# A minibinder on the helical face of HscB

The binder covered a mostly helical surface of HscB, a bacterial co-chaperone for iron-sulfur protein assembly. Leucine, methionine and aromatic side chains formed its oily centre, with glutamates and arginines around the rim and a loop to one side.

Target sequence: MPFCSHCQKSLQSALWCGACQQLQSSGLQADYFSVFGLPPRYDVDVKSLEQIYHELAAELHPDFFVAAPAAEHRLSEGLSARLNQAWQTLQDSTARAQYIMRVWKSKTPTHERDLPTGFLQEMFALQEELEELLEAKDQQALATKHADFLQRLNDLQQNYQQQLIELKGNTPDTTSCKQIQQQLNAERYLLRLLERCSSTSSETDL

Starting binder, 68 residues: SEEYVEAFMRFFRRELDKVGLTPEQRAAVERFGRFVAEVFGEPDPEDDAQQILDWALEYNRERDARRQ

Co-folded model of the target and the binder:
Amino acid sequence: MPFCSHCQKSLQSALWCGACQQLQSSGLQADYFSVFGLPPRYDVDVKSLEQIYHELAAELHPDFFVAAPAAEHRLSEGLSARLNQAWQTLQDSTARAQYIMRVWKSKTPTHERDLPTGFLQEMFALQEELEELLEAKDQQALATKHADFLQRLNDLQQNYQQQLIELKGNTPDTTSCKQIQQQLNAERYLLRLLERCSSTSSETDL
Amino acid sequence: SEEYVEAFMRFFRRELDKVGLTPEQRAAVERFGRFVAEVFGEPDPEDDAQQILDWALEYNRERDARRQ
């Protein structure tokens, strides 16, 4: 963790010093984990994260800086925005994984859209089958496909989440980084297939 | 974004006009192209569309050869 630019004490958050109550301008670009004073590990206790979020939001609230110099008031707005971005990203397991991968890719470039072998061909076949079932309004077959996609999604998520947890915040090698990215990309397709299974039967048909 | 999907599909359809597909094959490829565009949504619709087009042309070539 960095030190306070004013009092030199160790920071609990990259955004704000609890000892001297000074806003930290370096916090405007702080890593999302350092915003919460957490190690850069995938395994995050979301309830603890939420508690820290609310505490920081209260301390950084721009209303408390209305009478402060304009630069300090503007800084409180920027730090509050950074806090909100960090919260929205880290509280969601998928967004958290994607953030970690963005950080690693800045150090080790990988192809952002890589997919597992044969996955695109399989998605083409599945999308065509789903279209046919939707046209036929075969609700039992759609429910079966939804369950199959959901199970496949859950298995995929458990697999890459466990890999991220076992890294304990360490940088993966290139092969592991590629495999995790491929699984995150595959997740995007499965989520879209699930969305198609459940949403198109409602609004546009009479 | 909807703007991304439209740019993707505009380029995709233009390139498809250059290829001899049956109407059934073209419709299937267009549906899949839209599906893929909706999954990614950014940042370069023409590059993304070209990648999917190249895959779709190879898929059809392989299927036609299998039917021979």
């Amino acid at each position: 963790m960095p030190f306070c630019s004013h009092c030199q004490k160790s920071l609990q958050s990259a955004l704000w010093c609890g000892a001297c109550q000074q806003l930290q301008s370096s916090g405007l670009q702080a890593d999302y984990f350092s915003v919460f004073g957490l190690p850069p590990r995938y395994d995050v206790d979301v309830k603890s994260l939420e508690q820290i979020y609310h505490e920081l939001a209260a301390e950084l609230h721009p209303d408390f800086f209305v009478a402060a110099p304009a630069a300090e008031h503007r800084l409180s707005e920027g730090l509050s925005a950074r806090l909100n971005q960090a919260w929205q990203t880290l509280q969601d397991s998928t967004a958290r994984a994607q953030y970690i991968m963005r950080v690693w890719k800045s150090k080790t470039p990988t192809h952002e859209r890589d997919l597992p072998t044969g996955f695109l061909q399989e998605m083409f076949a599945l999308q065509e089958e789903l279209e046919e079932l939707l046209e036929a309004k075969d609700q039992q077959a759609l429910a079966t496909k939804h369950a199959d996609f959901l199970q496949r999604l859950n298995d995929l998520q458990q697999n890459y989440q466990q890999q991220l947890i076992e890294l304990k915040g360490n940088t993966p090698d290139t092969t592991s980084c590629k495999q995790i990215q491929q699984q995150l990309n595959a997740e995007r397709y499965l989520l879209r297939l699930l969305e198609r299974c459940s949403s198109t039967s409602s609004e546009t048909d009479l | 974004s909807e703007e991304y999907v439209e740019a993707f599909m505009r380029f995709f359809r233009r390139e498809l006009d250059k290829v001899g597909l049956t109407p059934e094959q073209r419709a299937a490829v267009e549906r899949f192209g839209r599906f893929v565009a909706e999954v990614f949504g950014e940042p370069d619709p023409e590059d993304d569309a070209q990648q999917i087009l190249d895959w779709a042309l190879e898929y059809n070539r392989e299927r036609d050869a299998r039917r021979q």

All structures and effects on binding described here were computed predictions, not measurements.

At the start, binder helix 2 reached from the target's Leu120 and Phe124 across to its Tyr189 and Arg192. Binder helix 3 lay against target Leu120, Gln121 and Phe124 and also met the loop residue Arg113.

## The binder's two contact helices

The first mutant combined R31Q and F35Q, and its predicted affinity fell relative to the start. Binder Arg31 had formed a salt bridge with target Glu128, while binder Phe35 had rested against target Gln127, Tyr189, Arg192 and Leu193. Glutamine supplies neither a charge nor a broad nonpolar face, so either loss could have mattered. The mutant could not be placed reliably on the target.

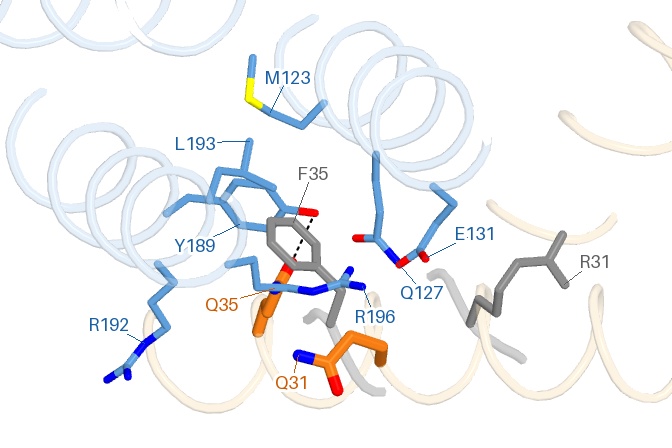
F35Q and R31Q, with old side chains gray, new ones orange, and target residues, including Gln127, Glu131, Tyr189 and Arg192, blue. In every panel, a dashed line is a polar contact in that particular model; the text goes by what most predictions agree on, which may be fewer bonds.

The pair F32R and W55I was predicted to benefit binding. Binder Phe32 had touched target Leu120, Met123 and Phe124, whereas Arg32 kept only Phe124. Binder Trp55 had covered target Leu120, Gln121 and Phe124, whereas Ile55 met Thr117 and Leu120. The binder shifted, bringing its Val36 onto target Phe124 and switching its Arg31 salt bridge from target Glu128 to Glu131. Shedding aromatic bulk may have let the helices settle better, though neither mutation could be credited alone. Both were carried forward.

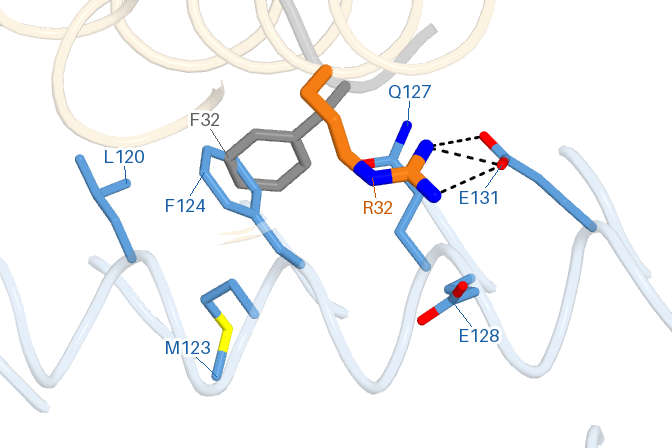
F32R beside target Leu120, Met123, Phe124 and Glu131.

With R32L, binding was expected to be on par with the best design so far. Leucine leaned on target Phe124 as arginine had, suggesting that a nonpolar stretch of side chain sufficed and the positive charge was dispensable. The binder kept Arg32.

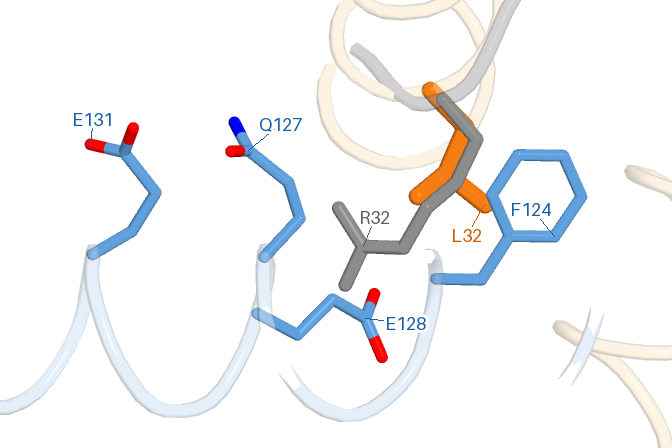
R32L with target Phe124, Gln127, Glu128 and Glu131.

Combining F35K and I55V greatly weakened predicted affinity. Binder Ile55 had touched target Leu120 and Gln121, and binder Phe35 had sat among target Gln127, Tyr189, Arg192, Leu193 and Arg196. No dependable arrangement emerged for the mutant, but a lysine would plausibly be unwelcome on a partly hydrophobic patch flanked by arginines.

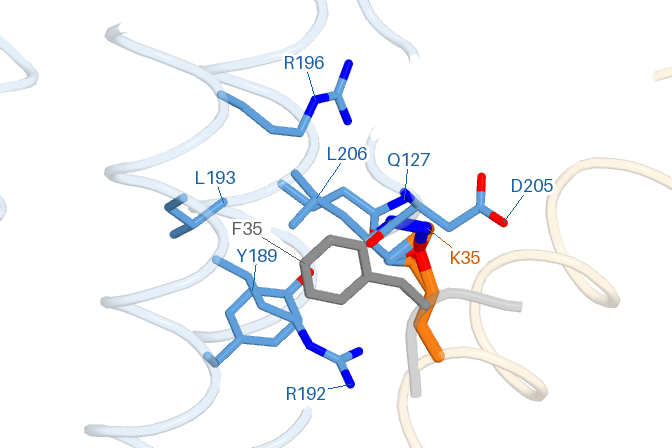
F35K among target Gln127, Tyr189, Arg192, Leu193 and Arg196.

Under R63H, modelled binding was preserved. On binder helix 3, the salt bridge from Arg63 to target Glu128 gave way to a hydrogen bond from histidine. A charge pair there apparently offered little over a simple polar contact, and the mutation was not retained.

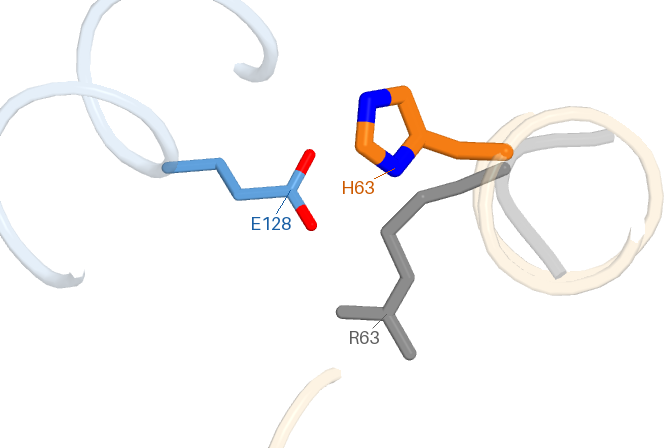
R63H next to target Glu128.

## The binder's loop and its flanking helices

For the D44V mutant, predicted affinity rose sharply over the best design so far. In the loop between binder helices 2 and 3, Asp44 had made no lasting contact, whereas Val44 lay against target Arg113. Binder Phe40 also gained contact with Arg113 and a backbone hydrogen bond to target Arg188, and binder Val36 regained target Tyr189. Aspartate might seem the natural partner for arginine, but arginine also offers a hydrocarbon stem to pack against. Valine may have used that surface and helped seat its neighbours. D44V was carried forward.

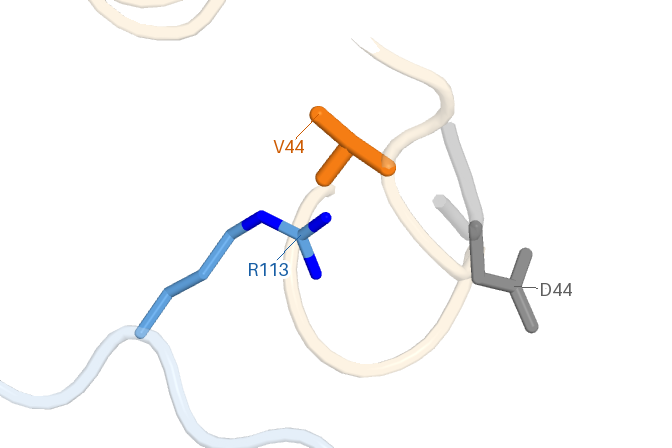
D44V near target Arg113, with the old binder laid onto the new pose.

F40L was computed to be neutral for binding. At the end of binder helix 2, Phe40 had contacted target Arg113, Asn185, Arg188 and Tyr189. Leucine kept only the backbone hydrogen bond to Arg188, so the ring seemed less important than its contacts implied. Phe40 stayed in the design.

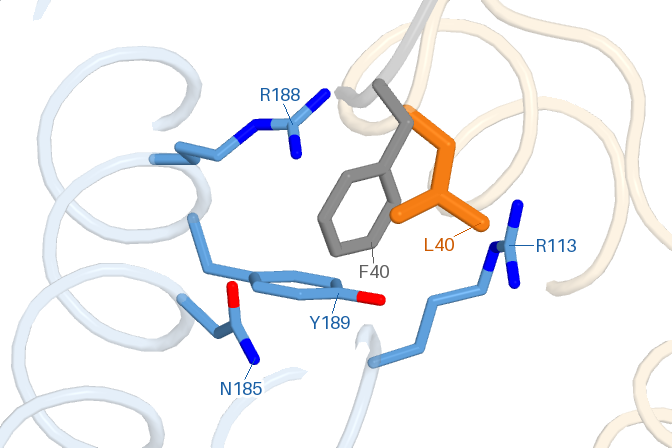
F40L with target Arg113, Asn185, Arg188 and Tyr189.

With E42P and Y59D together, binding was expected to be far weaker than for the best design so far. In the binder loop, proline gave up the Glu42 salt bridge and only grazed target Arg113. On helix 3, Tyr59 had covered target Gln121, Phe124 and Ala125 and hydrogen-bonded to Glu128, while aspartate kept only Phe124. Binder Asp48 and Arg67 also lost their salt bridges, to target Arg113 and Glu128 respectively. A distorted loop, an acid placed near Glu128, or both could have been responsible.

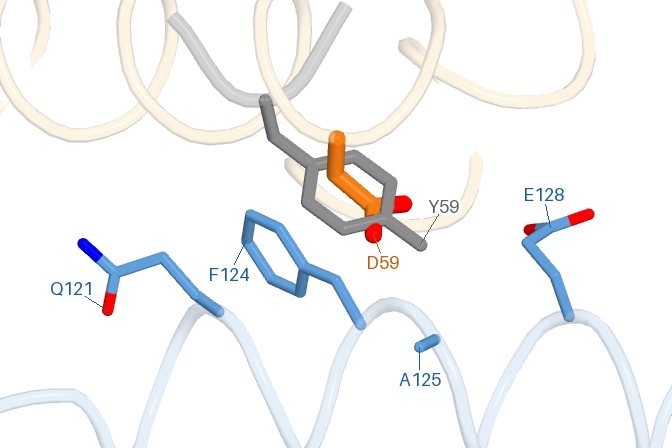
Y59D against target Gln121, Phe124, Ala125 and Glu128.

The mutations R32E and I52T together weakened predicted affinity. Binder Glu32 still touched target Phe124, but Thr52 on helix 3 lost the hold that isoleucine had on target Leu120. The cost may have come from that lost hydrophobic contact or from adding negative charge near target Glu128.

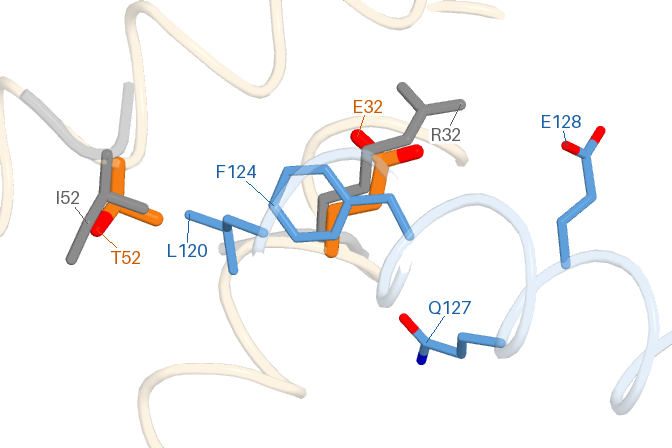
R32E and I52T with target Leu120, Phe124, Gln127 and Glu128.

## Around the target's Phe124 and Tyr189

Under V36L and A56L, modelled binding was impaired. Binder Val36 had spanned target Phe124 and Tyr189, whereas leucine met Leu120 and Tyr189. Binder position 56 touched Phe124 before and after. Further along, binder Phe40 lost target Arg113 and Tyr189, and binder Pro43 lost its backbone hydrogen bond to Arg113. Extra bulk in the centre may have levered the loop away.

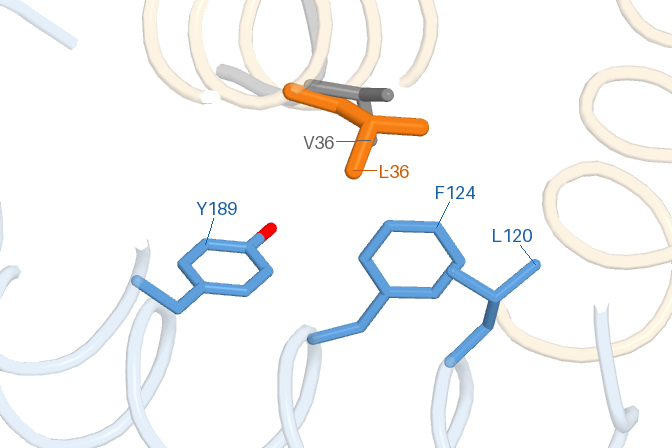
V36L among target Leu120, Phe124 and Tyr189.

For the mutant carrying F40Q and Y59L, predicted affinity stayed level. Binder Gln40 retained the backbone bond to target Arg188 and replaced much of the ring's packing with hydrogen bonds to Arg113 and Tyr189. Binder Leu59 touched only target Phe124, as Asp59 had. The earlier large drop therefore probably involved more than lost tyrosine contacts, unless Gln40 compensated here. Neither mutation was kept.

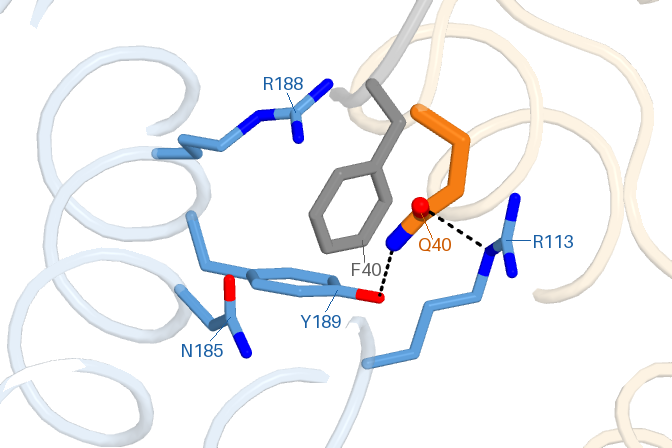
F40Q beside target Arg113, Asn185, Arg188 and Tyr189.

I55V alone was neutral for predicted binding and was not adopted. The smaller binder side chain still reached target Leu120 and Gln121 and added Phe124. This pointed to F35K as the likelier cause of the drop when the two were paired, although that mutant had lacked Val44.

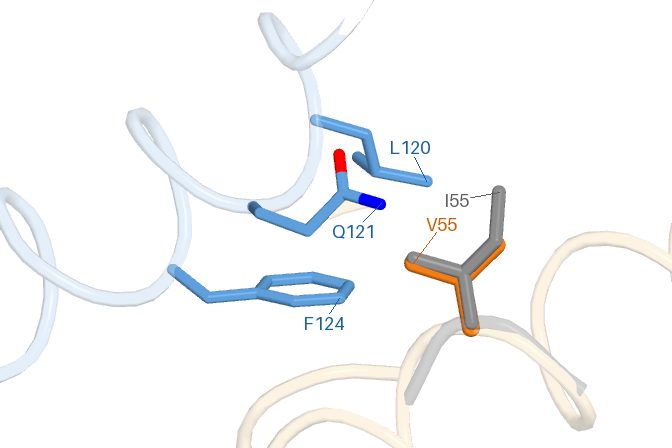
I55V with target Leu120, Gln121 and Phe124.

## Toward the target's Arg113 and Arg188

With E42D, binding was expected to be weaker than for the best design so far. Both acids formed a salt bridge from the binder loop to target Arg113, but binder Phe40 lost its packing against target Arg188. The shorter side chain may have tugged the loop out of place, though the contacts explained this result poorly.

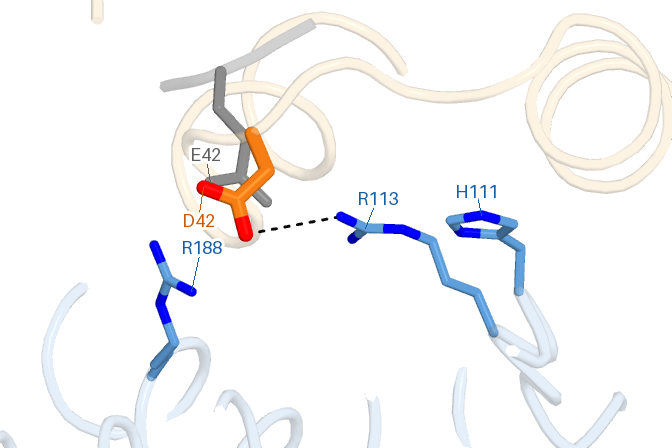
E42D near target His111, Arg113 and Arg188.

Pairing V36Y with V44D greatly weakened computed affinity. Binder Val36 had touched target Phe124 and Tyr189, and binder Val44 had touched target Arg113, but the mutant's placement was too uncertain to read contacts from. V44D undid a large earlier gain, so any further harm from crowding by tyrosine could not be separated out.

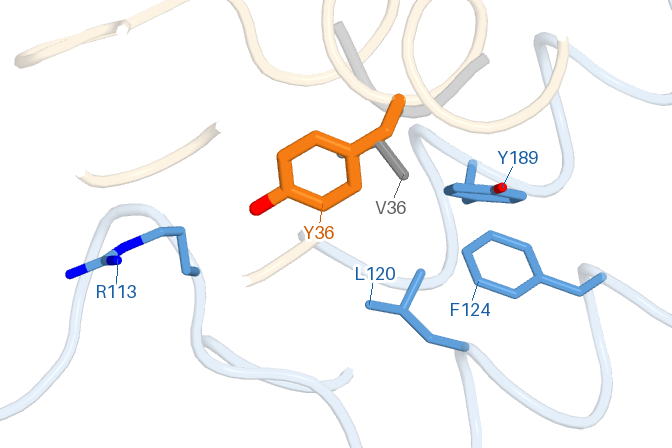
V36Y with target Arg113, Leu120, Phe124 and Tyr189.

Under V39Y, predicted binding was severely impaired. On binder helix 2, Val39 had nestled against target Arg188, Tyr189 and Arg192. Tyrosine left Arg192, reached Leu115 and Asn185, and added hydrogen bonds. Meanwhile binder Phe40 lost its packing on target Arg188 and Tyr189, and binder Asp48 lost its bridge to target Arg113. The large ring seemingly won its own contacts at the expense of the surrounding fit.

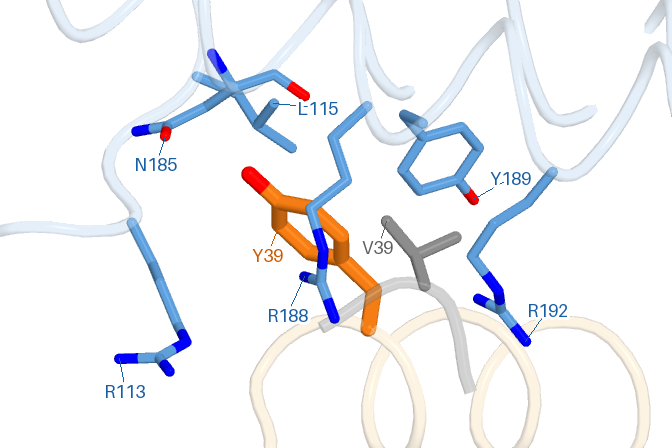
V39Y among target Arg113, Leu115, Asn185, Arg188, Tyr189 and Arg192.

## The whole interface

The best design overall carried F32R, D44V and W55I, and was predicted to bind far better than the start, with a confidently modelled interface.

Final binder sequence: SEEYVEAFMRFFRRELDKVGLTPEQRAAVERRGRFVAEVFGEPVPEDDAQQILDIALEYNRERDARRQ

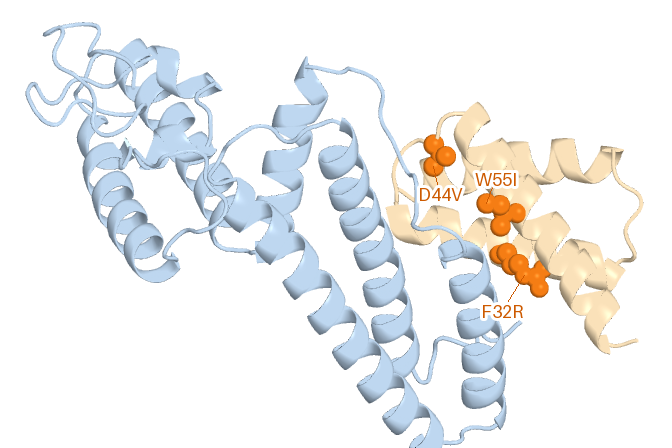
The final complex, with the target pale blue, the binder pale orange and the side chains that differ from the start as orange spheres.

The predictions favored a hydrophobic centre of modest bulk. Binder Phe35 covered target Tyr189 and Leu193, compact valines at 36 and 39 also met Tyr189, Ile52 and an isoleucine or valine at 55 met target Leu120, and Ala56 met target Phe124. Toward target Arg113, they favored valine at binder position 44 and glutamate at 42, each over aspartate, with Asp48 adding a salt bridge. Binder positions 32, 40 and 63 were more forgiving, and 59 accepted leucine alongside Gln40.

The clearest things to avoid were tyrosine at 39 and aspartate at 42 or 44. Paired mutations argued less directly against polar residues at 35 or 52, added bulk at 36 or 56, proline at 42, and acids at 32 or 59, near the target's glutamates.